# Minibinder design against a STY0301 family protein

The target was a STY0301 family protein from Phreatobacter sp.

Target sequence: MTRRGALAFATLAAIALSGESAAAQQTVTCPLRMTTTAARVADPAAVAGFDRLIGHEGDSQSWLNGVAVYAGTVTAEGLIAGTPRGRRQLDWTLDGQREVFVACLYEGGIVLSRGVGKARSCSAAFIRSTEPGAAHWGLQSGQFNCR

Starting binder sequence: NAIRRAIRAFLAYERPFLEYIEAIANGEVPDDDDDDDDEEDIAEAVEIVTRNLRAVRREFLRLLRQALQQQ

Modelled complex:
Amino acid sequence: MTRRGALAFATLAAIALSGESAAAQQTVTCPLRMTTTAARVADPAAVAGFDRLIGHEGDSQSWLNGVAVYAGTVTAEGLIAGTPRGRRQLDWTLDGQREVFVACLYEGGIVLSRGVGKARSCSAAFIRSTEPGAAHWGLQSGQFNCR
Amino acid sequence: NAIRRAIRAFLAYERPFLEYIEAIANGEVPDDDDDDDDEEDIAEAVEIVTRNLRAVRREFLRLLRQALQQQ
Repeated sequence: MTRRGALAFATLAAIALSGESAAAQQTVTCPLRMTTTAARVADPAAVAGFDRLIGHEGDSQSWLNGVAVYAGTVTAEGLIAGTPRGRRQLDWTLDGQREVFVACLYEGGIVLSRGVGKARSCSAAFIRSTEPGAAHWGLQSGQFNCR
Repeated sequence: NAIRRAIRAFLAYERPFLEYIEAIANGEVPDDDDDDDDEEDIAEAVEIVTRNLRAVRREFLRLLRQALQQQ
């Protein structure tokens, strides 16, 4: 078994330079709705990839109402102001030095949050729902992109 | 003192959202790469921002109450 010569090495160096532009973007999609009982997820697989569920007692289907970003911890002090951009997007500028958490906010006070590393920026896009029974104007999916 | 800082930070959080909504009310069109001057798309943009602000406000208040109970 033999390796490539010097030309193969030069090709690898070029690939390494190209790879830098693809680094570290994380995408998190908020479920449009979920069914909960006593502040628990009925199907844990539906929310795989999230770190925490925060909710109140009670049965309900909970629909997505909004999104938020926190730096450091998911606390009142950690809340980072987002800036509306265009008609369906929010942007966050971050310091790159603290752990960033994205959060999906639901009816009934239920929150899904997830750490996304020490991101320098996040954006969230609102994507119009096509689900039957979703209110035409009131229910939209949220998708974060953080880097 | 930490509570006062948190409240001030939240008020600063609300400002861009409220400025966005006021701009729409004054006939200004959001900066977007689509040709979206129709009334329906503008109404949807306001609804998205307004709903998000309400959800964040509710969660902020919940977190603040939680912090006060743990003192």

All structures and binding effects described here were computed, and experiments would be needed to confirm them.

## Variant 1: Y13F

Binder Y13, in helix 1, lay against target L79, I80 and A81. Removing its hydroxyl was predicted to be harmless but no real help, so the starting design remained the reference, the best design so far and the basis for the next variant. F13 kept only the contact with target A81, suggesting that the hydroxyl contributed little.

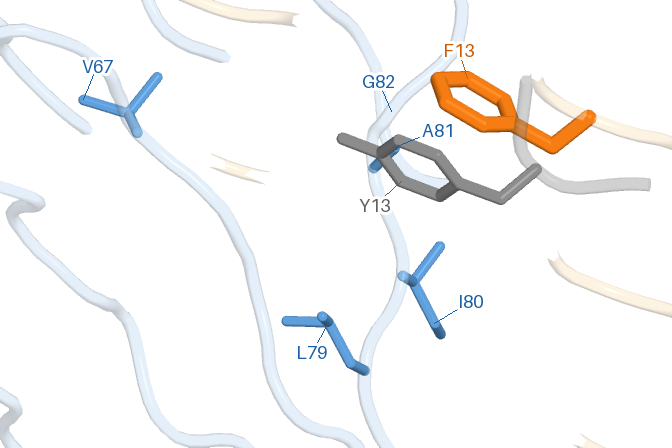
Y13F near target L79, I80 and A81, with the old side chain gray, the new one orange and target residues blue. The close-ups each come from a single predicted structure, whose polar contacts are dashed; the text goes by what most predictions agree on, which may be fewer bonds.

## Variant 2: D36G

D36, in the binder's acidic loop, hydrogen-bonded through its backbone to target R87. With glycine there, the modelled interaction got stronger, and this variant became the reference. G36 had no steady contact, but the backbone of binder V29 now bonded to target R87, while binder D37 lost its salt bridge to that arginine. Glycine's flexibility may have let the loop settle more favorably.

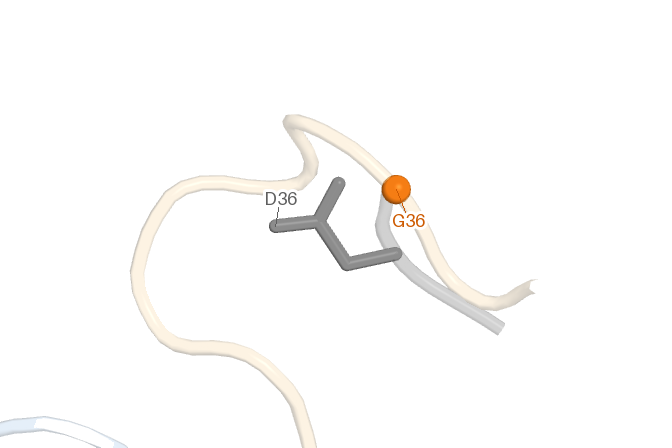
D36G, with the old binder laid onto the new pose and no target residue near enough to draw.

## Variant 3: Y13R and V56A

Binder Y13 touched target L79 and A81, while V56, in helix 2, met target L79 and L105. The pair of changes was predicted to weaken binding greatly and was dropped. No reliable bound arrangement emerged. Adding a positive charge and trimming a nonpolar side chain may have disrupted packing around target L79, though neither change was tested alone.

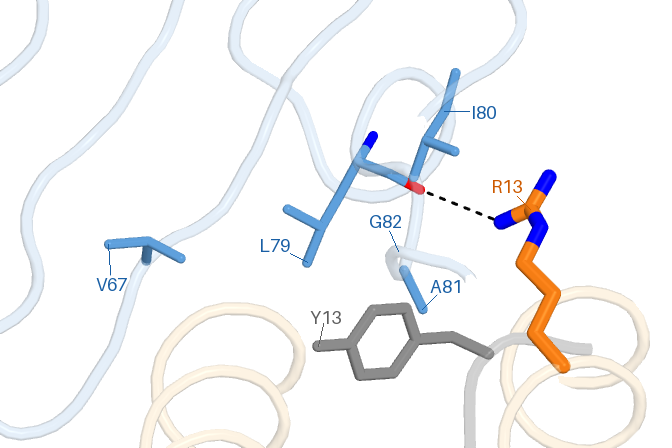
Y13R beside target L79, I80 and A81.

## Variant 4: A12I and E47D

Binder A12, in helix 1, had no steady target contact, and E47, in helix 2, grazed target W137. These changes were expected to hurt, so the reference stood. I12 still had no partner, and D47 only brushed target H136 and W137. Such marginal contacts did not explain the decline.

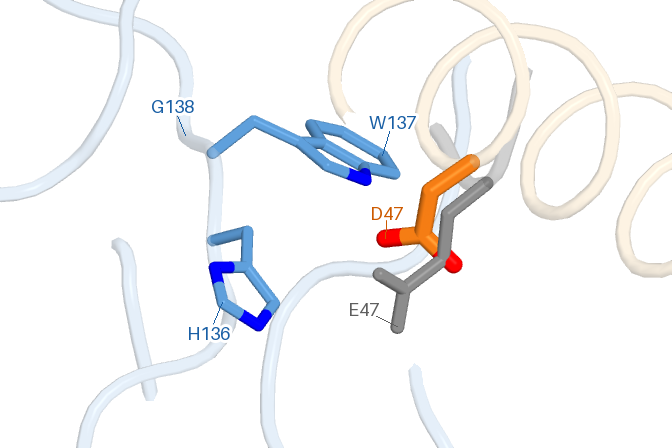
E47D near target H136, W137 and G138.

## Variant 5: Y13E and D31A

The ring of binder Y13 rested on target L79 and A81, and loop residue D31 lay against target R87. Together the changes were predicted to boost binding, and both entered the reference.

E13 contacted target I80 and A81 and hydrogen-bonded to the latter's backbone. A31 hardly reached target R87, while binder D35 and D37 gained salt bridges to target R128 and R87, respectively. A carboxylate suits an exposed backbone NH, which may explain the gain, although this variant could not separate the two changes.

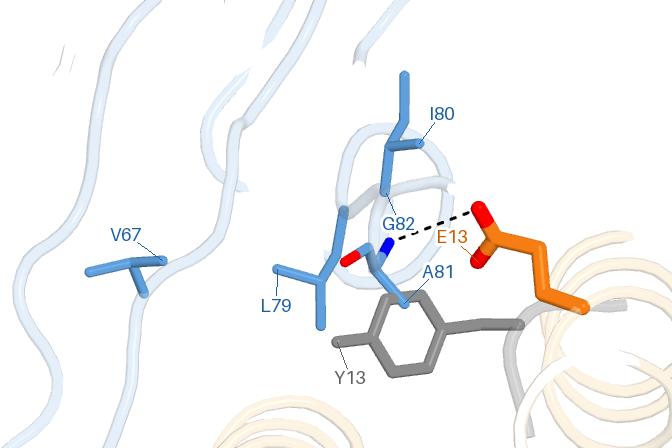
Y13E alongside target L79, I80 and A81.

## Variant 6: A31K and D34P

In the binder loop, A31 and D34 made only glancing contact with target R87 and R128, respectively. The modelled interaction got weaker, and neither change was kept. K31 remained marginal, P34 had no steady contact, and binder F17 lost its packing on target P84 and L90. A stiffer, less negative loop may have shifted helix 1.

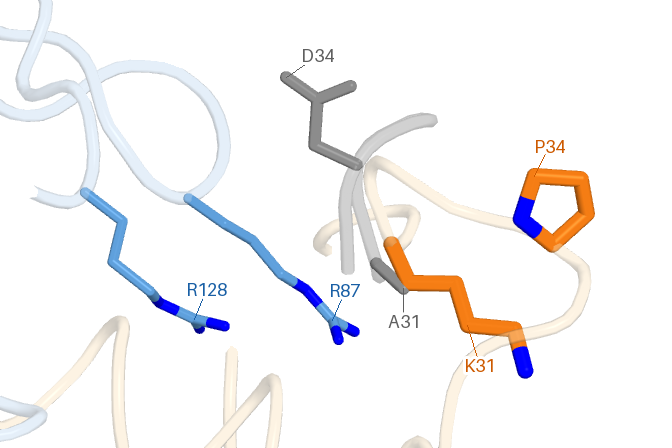
A31K and D34P with target R87 and R128.

## Variant 7: V29L and E44L

Binder loop residue V29 touched target G86 and bonded through its backbone to target R87. In helix 2, E44 formed salt bridges with target R88 and R128 and a hydrogen bond with target Q140. The two leucines were predicted to be very harmful and were discarded. L29 lay against target R87 without the backbone bond, and L44 only skimmed the glutamate's former partners. Losing that polar network was a likely cost, though V29L may have contributed.

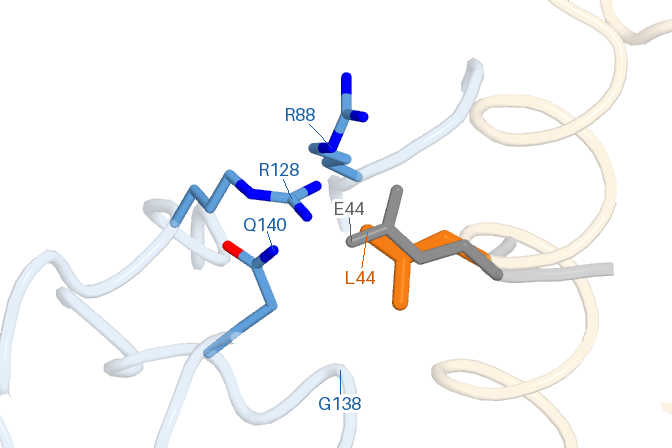
E44L among target R88, R128 and Q140.

## Variant 8: E13Y

This change restored tyrosine where binder E13 had touched target I80 and bonded to the target A81 backbone. It was predicted to diminish binding, so glutamate stayed. Y13 covered target L79, I80 and A81 but made no hydrogen bond. Because binder A31 remained, this comparison isolated a benefit of glutamate, probably from its backbone bond.

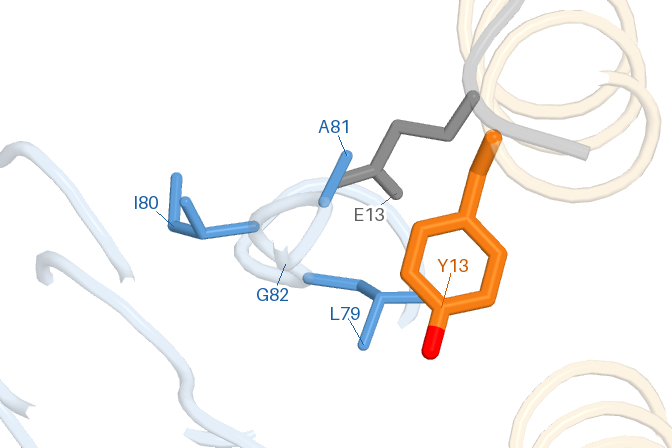
E13Y next to target L79, I80 and A81.

## Variant 9: E59Q

Binder E59, in helix 2, hydrogen-bonded to target Y70 and nestled against target Y70, L79 and L105. Its neutral counterpart was predicted to weaken binding sharply and was not adopted. Q59 lost those contacts and touched target V111 instead. Since the two side chains are similar in size, the carboxylate, a stronger acceptor for the tyrosine hydroxyl, probably mattered.

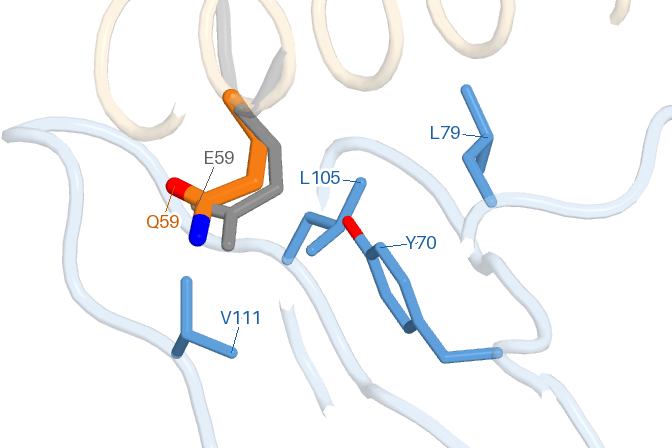
E59Q with target Y70, L79, L105 and V111.

## Variant 10: I48R and L64F

In binder helix 2, I48 sat against target F126 and Q140, while L64 scarcely reached target A76. The combination was expected to hurt badly, leaving the reference unchanged. The binder could not be placed with confidence. R48 would put a positive charge at a nonpolar contact near target R87 and R88, a plausible penalty, but L64F could also have mattered.

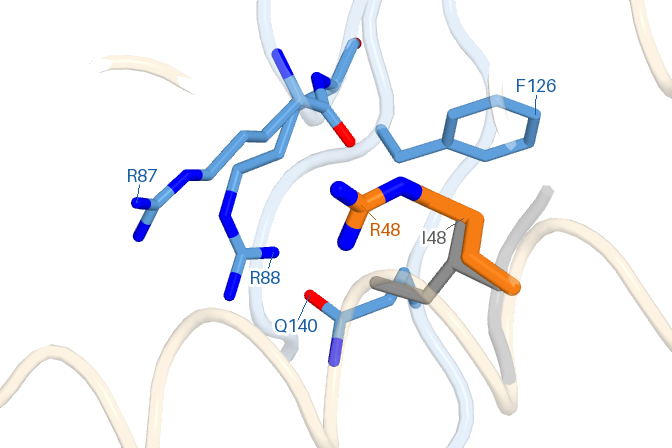
I48R laid onto the earlier design's pose, near target R87, R88, F126 and Q140.

## Variant 11: D32R and E59H

Binder loop residue D32 brushed target G86, R87 and R88, and binder E59 bonded to target Y70. The modelled interaction became much weaker, and both changes were set aside. R32 lay against the like-charged target R85, while H59 still hydrogen-bonded to target Y70. Charge repulsion, loss of the carboxylate at binder position 59, or both may have been responsible.

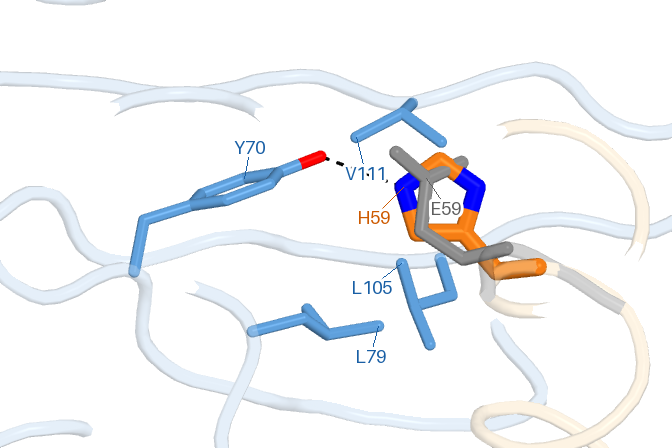
E59H amid target Y70, L79, L105 and V111.

## Variant 12: V49E and N52D

In helix 2, binder V49 grazed target R87. Binder N52 touched target G66 and F126 and hydrogen-bonded to the target V67 backbone. Making both acidic was predicted to diminish binding severely, so the reference held. No dependable pose was found. Aspartate lacks asparagine's side-chain hydrogen-bond donor, and burying new charges may also have been costly.

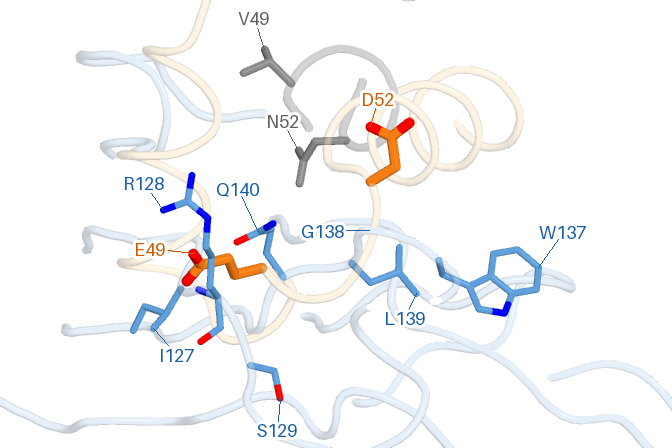
N52D and V49E laid onto the earlier design's pose, with target R128, W137, L139 and Q140.

## Variant 13: R5I and L64F

Binder R5, in helix 1, formed a salt bridge with target E77, and binder L64 lay at the fringe of target A76. This pair was predicted to be very harmful and was rejected. I5 had no steady contact, and F64 stayed peripheral. The lost salt bridge offered one explanation, but both variants containing L64F fared poorly, so the phenylalanine remained suspect.

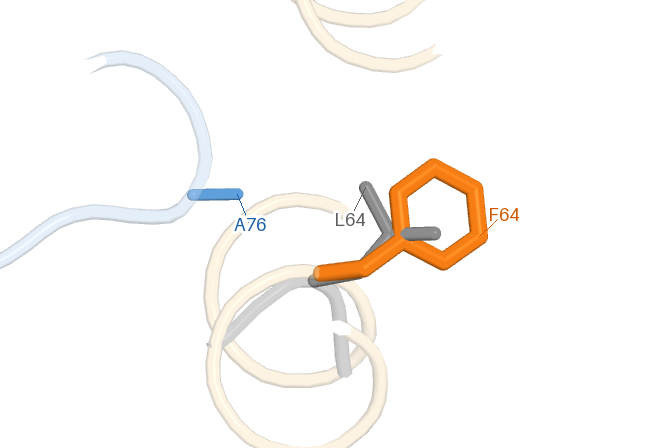
L64F beside target A76.

## Variant 14: I48A and A55L

Along helix 2, binder I48 contacted target F126 and Q140, and binder A55 contacted target N65 and L105. The changes were expected to hurt greatly and were not retained. A48 kept only target F126, L55 reached no new partner, and binder E59 lost contact with target L105. A gap at one site or crowding at the other could account for the result.

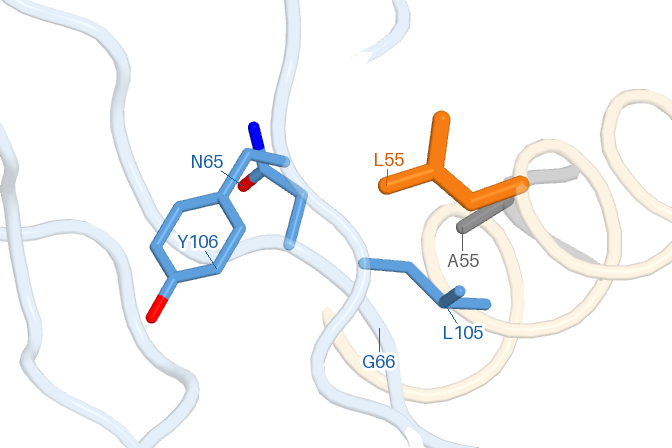
A55L near target N65, G66, L105 and Y106.

## Variant 15: A43R and V56Q

Binder A43, in helix 2, had no steady partner, whereas binder V56 rested on target L79 and A81. Predicted binding weakened, and the reference was kept. R43 made no steady contact, while Q56 hydrogen-bonded to the backbones of target V67 and A81 but left target L79. The new bonds may not have repaid the lost nonpolar packing, or the added positive charge may have been unfavorable.

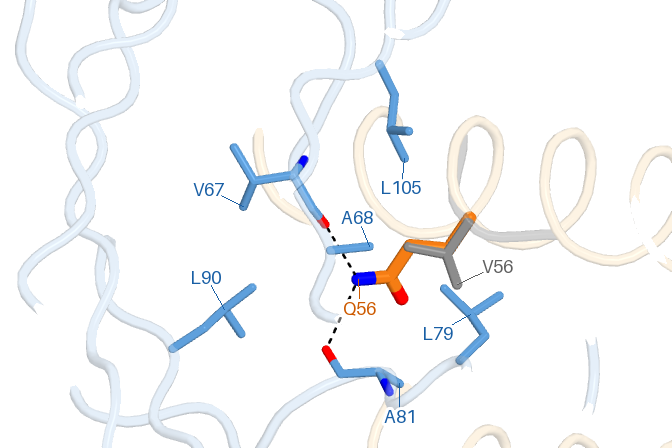
V56Q with target V67, L79 and A81.

## Variant 16: D35Q and L63G

Binder loop residue D35 formed salt bridges with target R88 and R128. Late in helix 2, L63 fitted against target Y70, T75, A76 and L79. Replacing both made the modelled interaction far weaker, and the variant was abandoned. Q35 lost the bridges, and G63 only grazed target A76. Either loss could have mattered, and glycine may also have destabilized the helix.

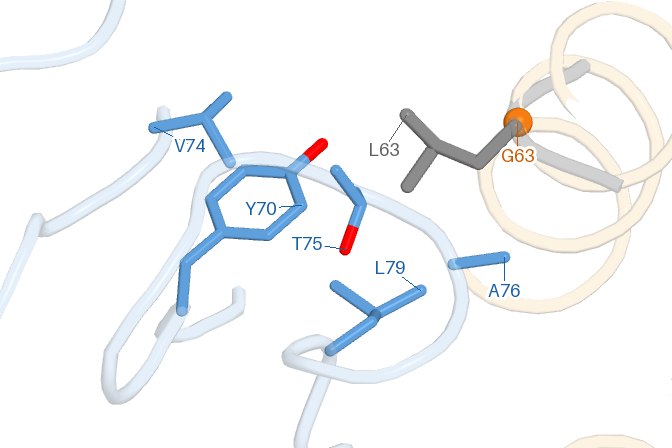
L63G near target Y70, T75, A76 and L79.

## Variant 17: R58L and E59G

These neighbors in binder helix 2 both made hydrogen bonds, R58 to the target Y106 backbone and E59 to target Y70. The changes were predicted to weaken binding drastically and went no further. The bound position was too uncertain to assign contacts. Neither replacement could supply a side-chain hydrogen bond, a likely reason given the earlier sensitivity of binder position 59.

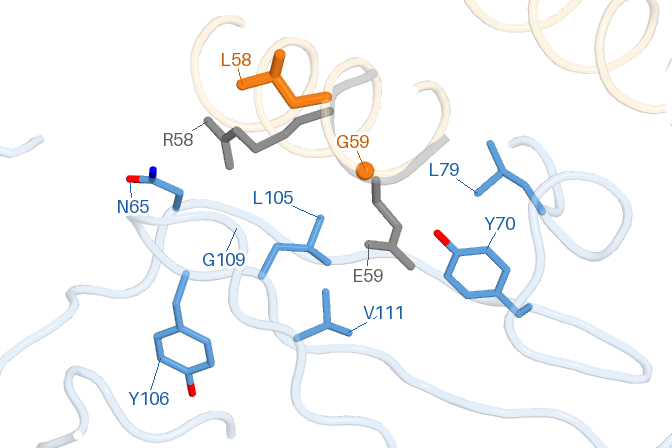
E59G and R58L with target Y70, L79, L105 and Y106.

## Variant 18: E59V and L63F

Binder E59 and L63 both touched target Y70 and L79, with the glutamate hydrogen-bonded to the tyrosine. This more hydrophobic pairing was predicted to be highly harmful, so the reference remained. V59 met target L105 and V111, and F63 covered target Y70, V74, T75 and A76. Nonpolar packing apparently could not replace the carboxylate, though the larger ring's own effect was unresolved.

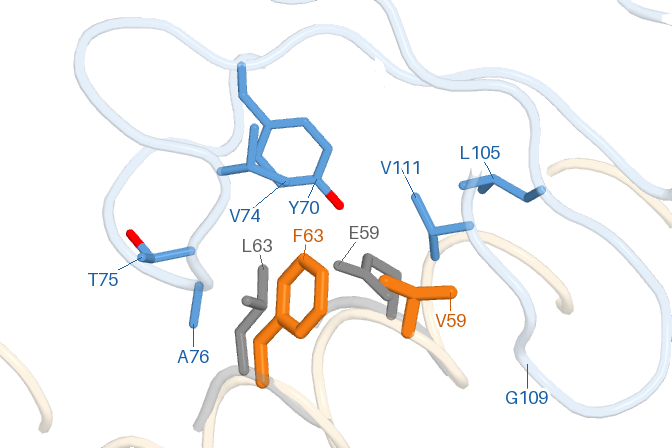
L63F and E59V among target Y70, V74, A76, L105 and V111.

## Variant 19: P16R and V49L

Binder P16 sat within helix 1 without a steady target contact, and binder V49 just reached target R87. The changes were predicted to strengthen binding, and both joined the reference.

R16 also lacked a steady partner, and L49 only brushed target R87, L90 and F126. Binder I24 and D38 gained contacts with target R87 as binder G36 and D37 lost theirs. The changed residues' own contacts explained little. Removing proline may have regularized helix 1, or leucine may have better supported helix 2.

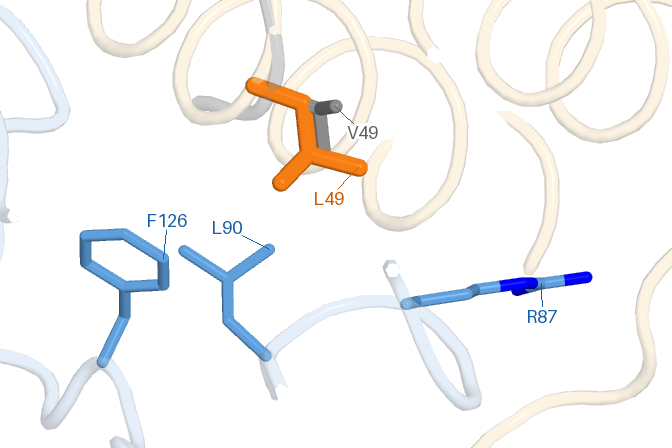
V49L near target R87, L90 and F126.

## The design with Y13E, P16R, D31A, D36G and V49L

Variant 19 was the best design overall, with predicted binding far stronger than that of the starting design.

Final binder sequence: NAIRRAIRAFLAEERRFLEYIEAIANGEVPADDDDGDDEEDIAEAVEILTRNLRAVRREFLRLLRQALQQQ

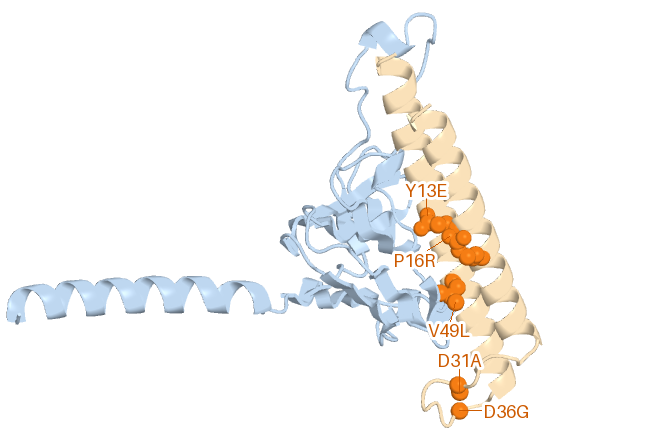
The final complex, with the target pale blue, the binder pale orange and side chains that differ from the start as orange spheres.

## What the predictions favored

Helix 2 carried much of the modelled interface. The clearest preference was for glutamate at binder position 59, facing target Y70: even glutamine was predicted to be very harmful. On helix 1, glutamate at position 13 was favored over tyrosine beside the target A81 backbone.

Paired changes gave less certain support to the other anchors. The predictions favored keeping binder E44 acidic against target R88 and R128, N52 as an amide by the target V67 backbone, and R5 basic near target E77. They also favored aliphatic side chains at binder I48, against target F126, and at binder V56 and L63, around target L79, with a small residue at binder position 55.

Near the target's arginines, the preferred binder had an acidic loop with glycine at position 36. R16 and L49 were expected to help as a pair. The predictions argued against adding positive charge to that loop, charging binder positions 48 or 52, or cutting helical contact residues down to glycine or alanine.